The target was a Roadblock/LAMTOR2 domain-containing protein. Its site consisted largely of loops, flanked by a partly hydrophobic strand surface and polar helix residues.

Target sequence: MNLKSTPKIYNYLDGNGNKYIISNELIEYIPVKPSFSSSGVYNGGDYIKKEISEIQYNKLATSLNIAIKNKKCHIKNRVKMSGLIVIQEENKEKAYILSPGSEEISKIENLLKNMISN

Starting 94-residue minibinder: MVKLLSAEKNKDGYSNPPQSYKGVKSAPSIDFKFKINNKIRYLLLTEEGKKILYVFYEFDPSKKIDNAIQDKKVLDDPEQKKALEIAIEYFKKQ

Predicted starting complex, target first:
């Protein structure tokens, strides 16, 4: 019997396809492999696995939930430079696609980058 | 002046893979590379429903960062407006 709710696990994919897995104690960064495009060679960097505090998790979750609730920044299909939020709860998976150029993407990605750099 | 340097359809290079999330599909898009006033500018153009979405952005390979340019004033710059018109015409022919 669960007397407490389990914290949600978030996946966030940035506009270039790099993946962040966010649990209450851990952030995991899974970069894309290097690729070629008309804009040059893109490289997402190295895999990172890093412990995070409850305060850091709550900060990320707050930013993610703000973006989830703001329907104005959602789009139907994933495109380059969009943000993708996926929530996994038991047997449920919900996805939210954020429009390229939205401020919600900038806020989320700045937090994520800051946490994996420190 | 405005010069189109390349147009590239987004293919497998984007696809490492955000797939496997149920109900999440990708849309076709084209990356345009322009030379605008002696600067390189990139334009992503795609369709969402009946609307065309676009984002001008800068790419700095030394920093591995793609930064969207705020597009509030994209139509105030006649060269960027012309670049967008060129890109839309290209997109409609595909």
């Amino acid at each position: 019997m669960n007397l407490k709710s389990t914290p949600k696990i978030y996946n966030y994919l940035d506009g270039n396809g790099n993946k962040y897995i966010i649990s209450n104690e851990l952030i995991e960064y899974i970069p894309v492999k290097p690729s070629f495009s008309s804009s040059g060679v893109y490289n997402g960097g190295d895999y990172i696995k890093k412990e995070i505090s409850e305060i850091q998790y709550n900060k990320l979750a707050t930013s993610l939930n703000i973006a989830i609730k703001n329907k104005k920044c959602h789009i139907k299909n994933r495109v380059k430079m969009s943000g993708l939020i996926v929530i996994q709860e038991e047997n449920k998976e919900k996805a939210y696609i954020l429009s390229p150029g939205s401020e919600e993407i900038s806020k989320i990605e700045n937090l994520l980058k800051n946490m994996i750099s420190n | 002046m405005v010069k189109l340097l390349s147009a590239e359809k987004n293919k497998d290079g984007y696809s490492n893979p955000p797939q496997s999330y149920k109900g999440v599909k990708s849309a076709p898009s084209i990356d345009f590379k322009f030379k605008i006033n002696n600067k390189i500018r990139y334009l992503l153009l795609t369709e969402e429903g009946k609307k065309i979405l676009y984002v001008f952005y800068e790419f700095d390979p030394s920093k591995k960062i793609d930064n969207a340019i705020q597009d509030k004033k994209v139509l105030d710059d006649p060269e960027q407006k012309k670049a967008l018109e060129i890109a839309i015409e290209y997109f409609k022919k595909q």

All structures and effects on binding were computed rather than measured.

In the first candidate, tyrosine in place of Ser6 was predicted to be inconsequential for binding. The serine had no steady target contact, whereas the tyrosine lay against target Ser38 and hydrogen-bonded to the backbone of Ser38 and Ser39. These additions brought no evident gain, and the mutation was not kept.

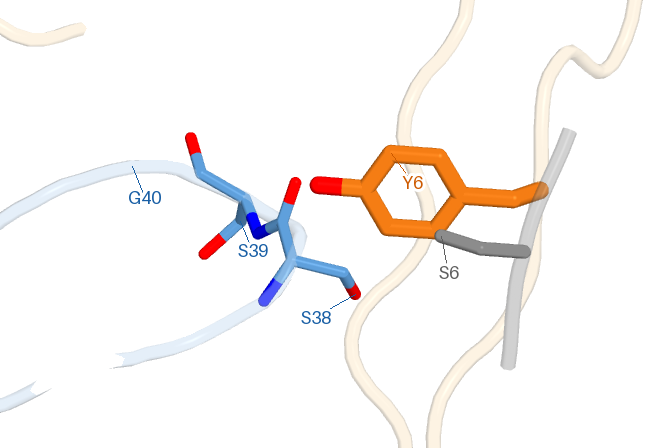
Tyrosine (orange) in place of Ser6 (gray), with target Ser38, Ser39 and Gly40 (blue). Dashes in these pictures mark polar contacts in a single prediction; the description keeps to bonds found in a majority of the models.

With tyrosine in place of Ser20, the binder was expected to track the starting design closely. Neither loop residue engaged the target steadily, although binder Asp66 gained contact with target Tyr42. Ser20 stayed.

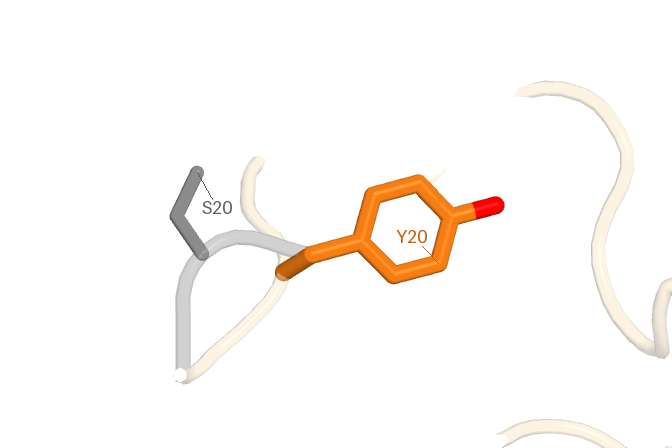
Tyrosine in place of Ser20, with no target residue near enough to draw.

Against the starting design, the candidate with lysine in place of Ala27 and serine in place of Tyr57 lost on predicted affinity. Loop residue Ala27 had touched target Asn77 and shared a backbone hydrogen bond with Arg78, while strand residue Tyr57 had rested on target Met81. The candidate could not be placed reliably and was dropped, with neither mutation's share established.

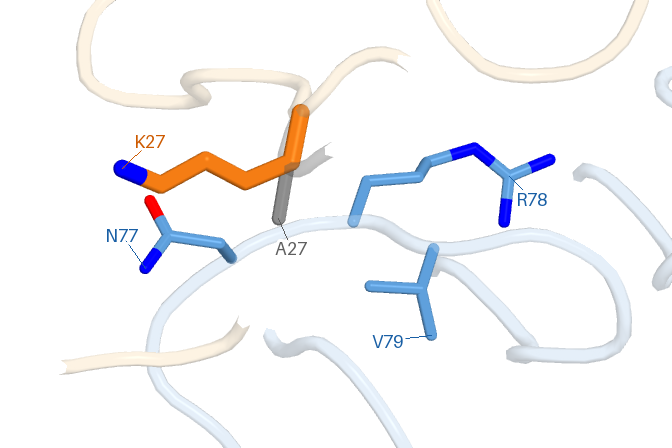
Lysine in place of Ala27, with target Asn77, Arg78 and Val79.

Leucine in place of Tyr57, tried alone, was harmful to predicted binding and was discarded. The binding geometry was again uncertain, but the loss suggested that a smaller aliphatic side chain could not replace the phenol ring beside target Met81.

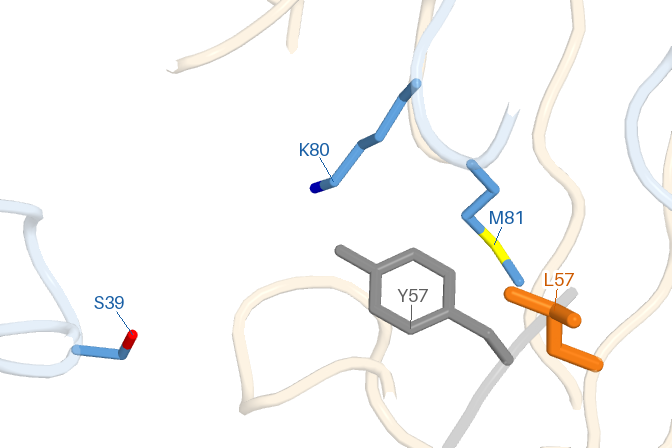
Leucine in place of Tyr57, with target Ser39, Lys80 and Met81.

With glycine in place of Lys64 and valine in place of Asn67, the binder was expected to outbind the starting design. In the fifth strand, Lys64 had only grazed target Tyr42 and Asn43, whereas Gly64 formed a backbone-to-backbone hydrogen bond with Asn43. Val67 brushed target Met81, where Asn67 had lacked a steady partner, and binder Ile65 and Asp66 gained contacts with target Asn16. Glycine may have let the backbone approach more closely, but neither mutation was tested alone. Both were carried forward.

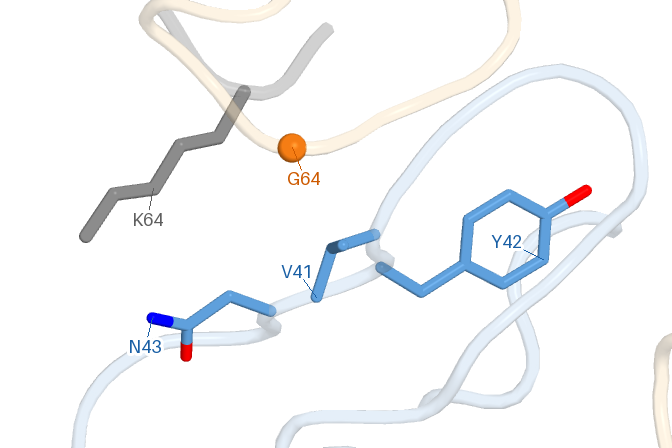
Glycine in place of Lys64, with target Val41, Tyr42 and Asn43.

Against the best design so far, lysine in place of Val24 lost heavily on predicted affinity. This loop valine had nestled against target Arg78 and Leu84. No dependable arrangement emerged for the lysine, whose long, positive side chain probably suited neither neighbour. Val24 was retained.

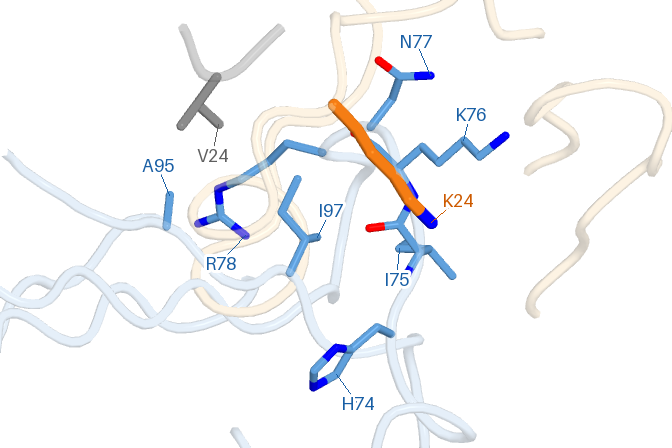
Lysine in place of Val24, overlaid on the earlier pose, with target residues including Ile75, Arg78 and Ile97.

Phenylalanine in place of Tyr21 together with threonine in place of binder Tyr42 was very harmful to predicted binding. From its loop, Tyr21 had hydrogen-bonded to target Asn11 and lain against Leu13, Leu84, Val86 and Glu93. Binder Tyr42, in the third strand, had touched target Ser39. Losing either the first residue's hydroxyl or the second's ring could have mattered, but the complex was too uncertain to interpret. Both tyrosines stayed.

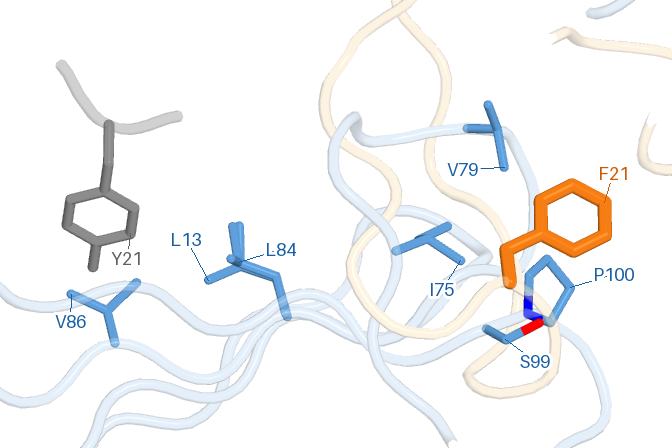
Phenylalanine in place of Tyr21, overlaid on the earlier pose, with target residues including Leu13, Leu84 and Val86.

With glutamate in place of Phe59, the binder was expected to underperform the best design so far. The fourth-strand ring had covered the target loop from Ser39 to Tyr42, whereas glutamate found no lasting contact. The binder shifted, and its Gly64 lost the hydrogen bond to target Asn43. That loop apparently preferred a broad nonpolar face, and the mutation was dropped.

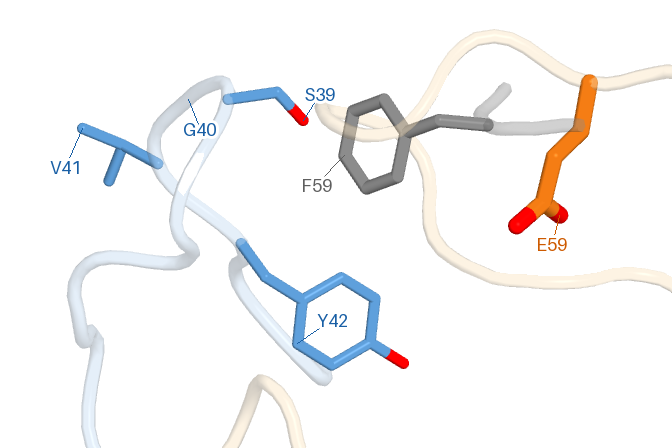
Glutamate in place of Phe59, with target Ser39, Gly40, Val41 and Tyr42.

The candidate with valine in place of Glu48 and glycine in place of Val55 lost by a wide margin on predicted affinity. Glu48 had leaned on target Ile75 and Lys76 and hydrogen-bonded to the latter's backbone, while Val55 had contacted target Met81 and Pro100. Glycine may also have weakened the binder's sheet, but no trustworthy complex emerged and the two effects could not be separated. Neither mutation was kept.

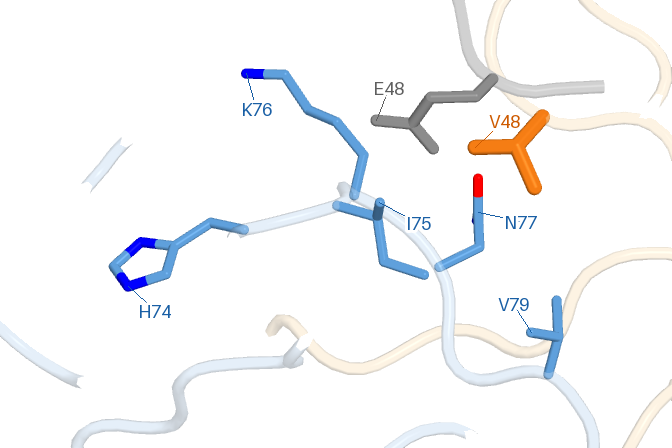
Valine in place of Glu48, with target residues including Ile75, Lys76 and Asn77.

For predicted binding, phenylalanine in place of Val24 was very harmful, and it was discarded. Valine's fit against target Arg78 and Leu84 gave way to an uncertain placement. Because lysine had also fared badly, limited room seemed a better explanation than charge alone.

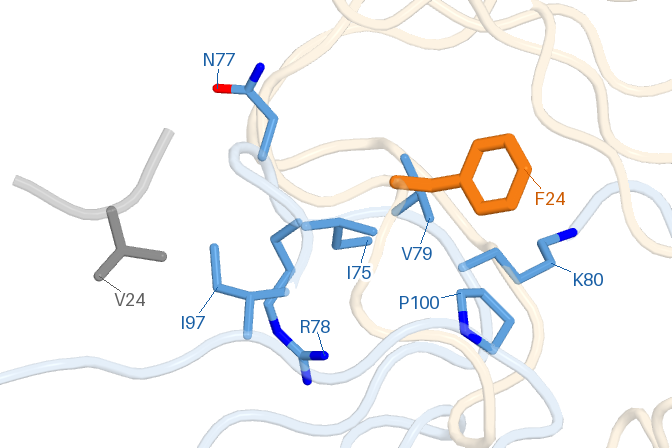
Phenylalanine in place of Val24, overlaid on the earlier pose, with target residues including Arg78, Val79 and Ile97.

With lysine in place of Glu47, the binder was expected to outbind the best design so far by a large margin. The third-strand glutamate had no steady target contact, and the lysine only skimmed target Asn77. Elsewhere, binder Pro18, Val24 and Leu44 gained contacts with target Val32, Ile97 and Met81, respectively. The lysine's own contact did not explain so large a gain. The mutation was carried forward.

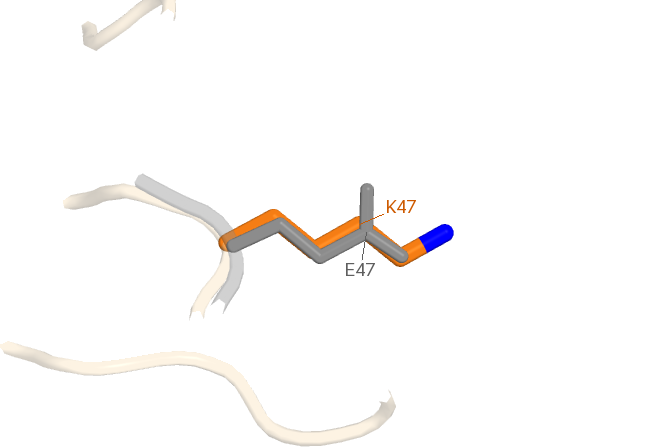
Lysine in place of Glu47, with no target residue near enough to draw.

Against that updated design, arginine in place of Lys63 won on predicted affinity and was adopted. The loop lysine had lain against target Lys113, a like charge, whereas arginine formed a salt bridge with Glu109 on the target helix. Its longer reach and broad charged tip plausibly made that pairing easier.

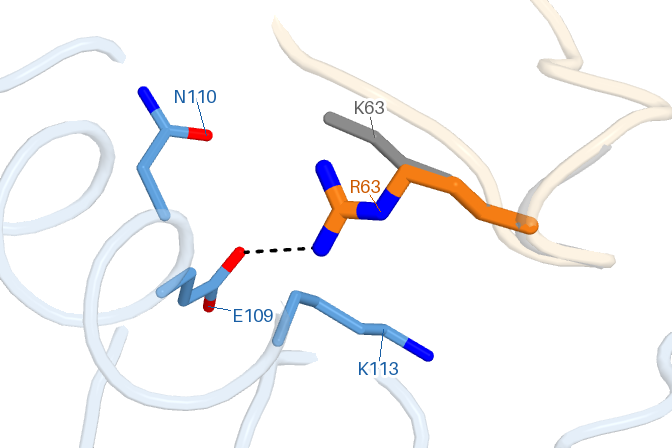
Arginine in place of Lys63, with target Glu109, Asn110 and Lys113.

Threonine in place of Gln70 was inconsequential for modelled binding and was not adopted. The shorter loop residue still touched target Gly101 but gave up hydrogen bonds to Ser106 and the backbone of Gly101 and Ser102. Those bonds apparently contributed little on balance.

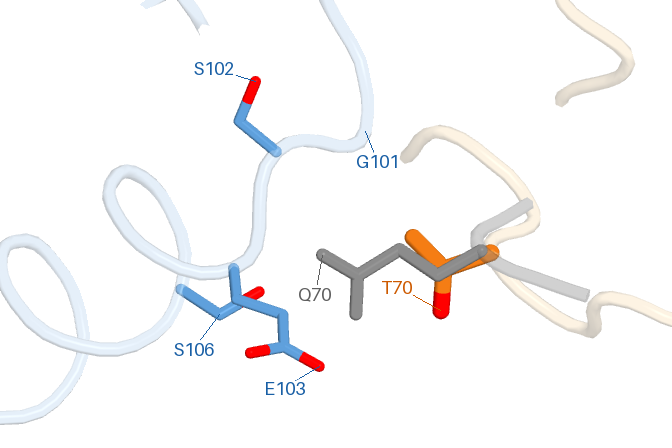
Threonine in place of Gln70, with target Gly101, Ser102, Glu103 and Ser106.

With glutamate in place of Arg63, the binder was expected to fall far short of the best design so far. The salt bridge to target Glu109 disappeared, leaving a glancing contact with Asn43, and binder Tyr42 lost its hydrogen bond to the backbone of target Ser38. Repulsion from Glu109 would fit the order of arginine, then lysine, then glutamate. Arg63 stayed.

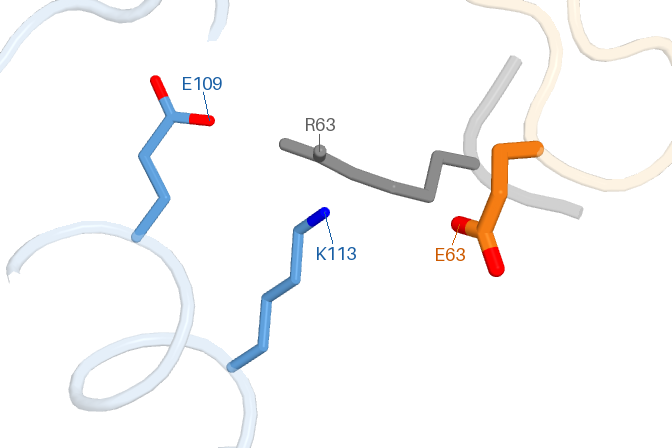
Glutamate in place of Arg63, with target Glu109 and Lys113.

The candidate with isoleucine in place of Leu44 lost on predicted affinity and was set aside. Leucine had reached from the third strand to target Met81, whereas isoleucine met Lys80 instead. Branching nearer the backbone probably spoiled the hydrophobic fit to the methionine.

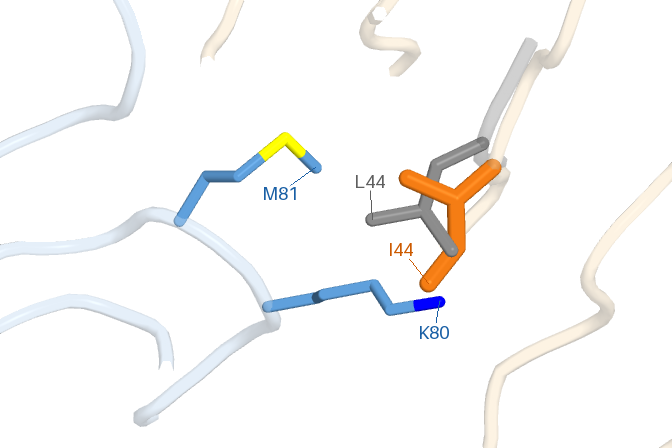
Isoleucine in place of Leu44, with target Lys80 and Met81.

Asparagine in place of Ser15 together with isoleucine in place of Phe59 was harmful to predicted binding. Loop residue Ser15 had no steady contact, and asparagine merely grazed target Lys80. Isoleucine still touched target Ser39 but no longer Gly40, Val41 or Tyr42. The reduced coverage echoed the glutamate result at position 59, although an effect of Asn15 could not be excluded. Neither mutation was kept.

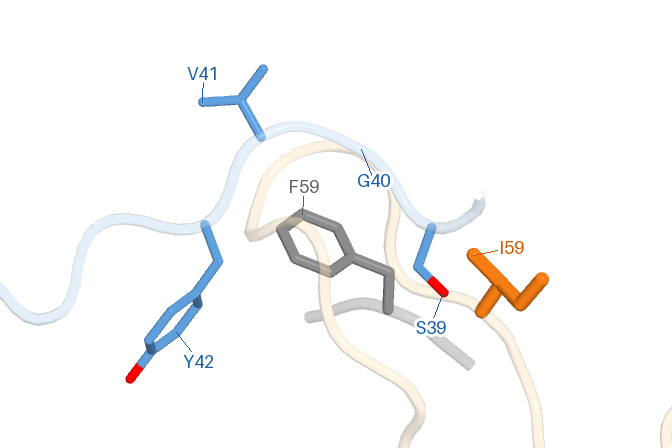
Isoleucine in place of Phe59, with target Ser39, Gly40, Val41 and Tyr42.

The best design overall carried Lys47, Arg63, Gly64 and Val67. It was predicted to bind far better than the starting design, through a confidently modelled interface.

Final sequence: MVKLLSAEKNKDGYSNPPQSYKGVKSAPSIDFKFKINNKIRYLLLTKEGKKILYVFYEFDPSRGIDVAIQDKKVLDDPEQKKALEIAIEYFKKQ

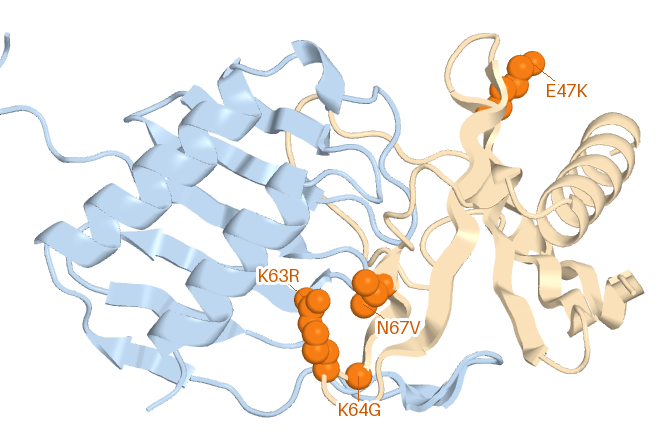
The final complex, with the target pale blue, the binder pale orange and side chains that differ from the start as orange spheres.

Overall, the predictions favored a binder with closely fitted nonpolar and aromatic side chains: Leu44, Val55 and Tyr57 around target Met81, Phe59 over the target's Ser39 to Tyr42 loop, and Tyr21 with a compact Val24 near target Leu84. Among polar contacts, they favored arginine at binder position 63 opposite target Glu109, and the best design had hydrogen bonds to the target backbone from Glu48 and Gly64. Support for Tyr21, Glu48, Val55 and Gly64 came only from paired mutations, while lysine at position 47 was strongly preferred to glutamate for unclear reasons. The predictions disfavored bulky residues at binder position 24, glutamate at 59 or 63, isoleucine at 44, and removal of the ring at 57 or 59.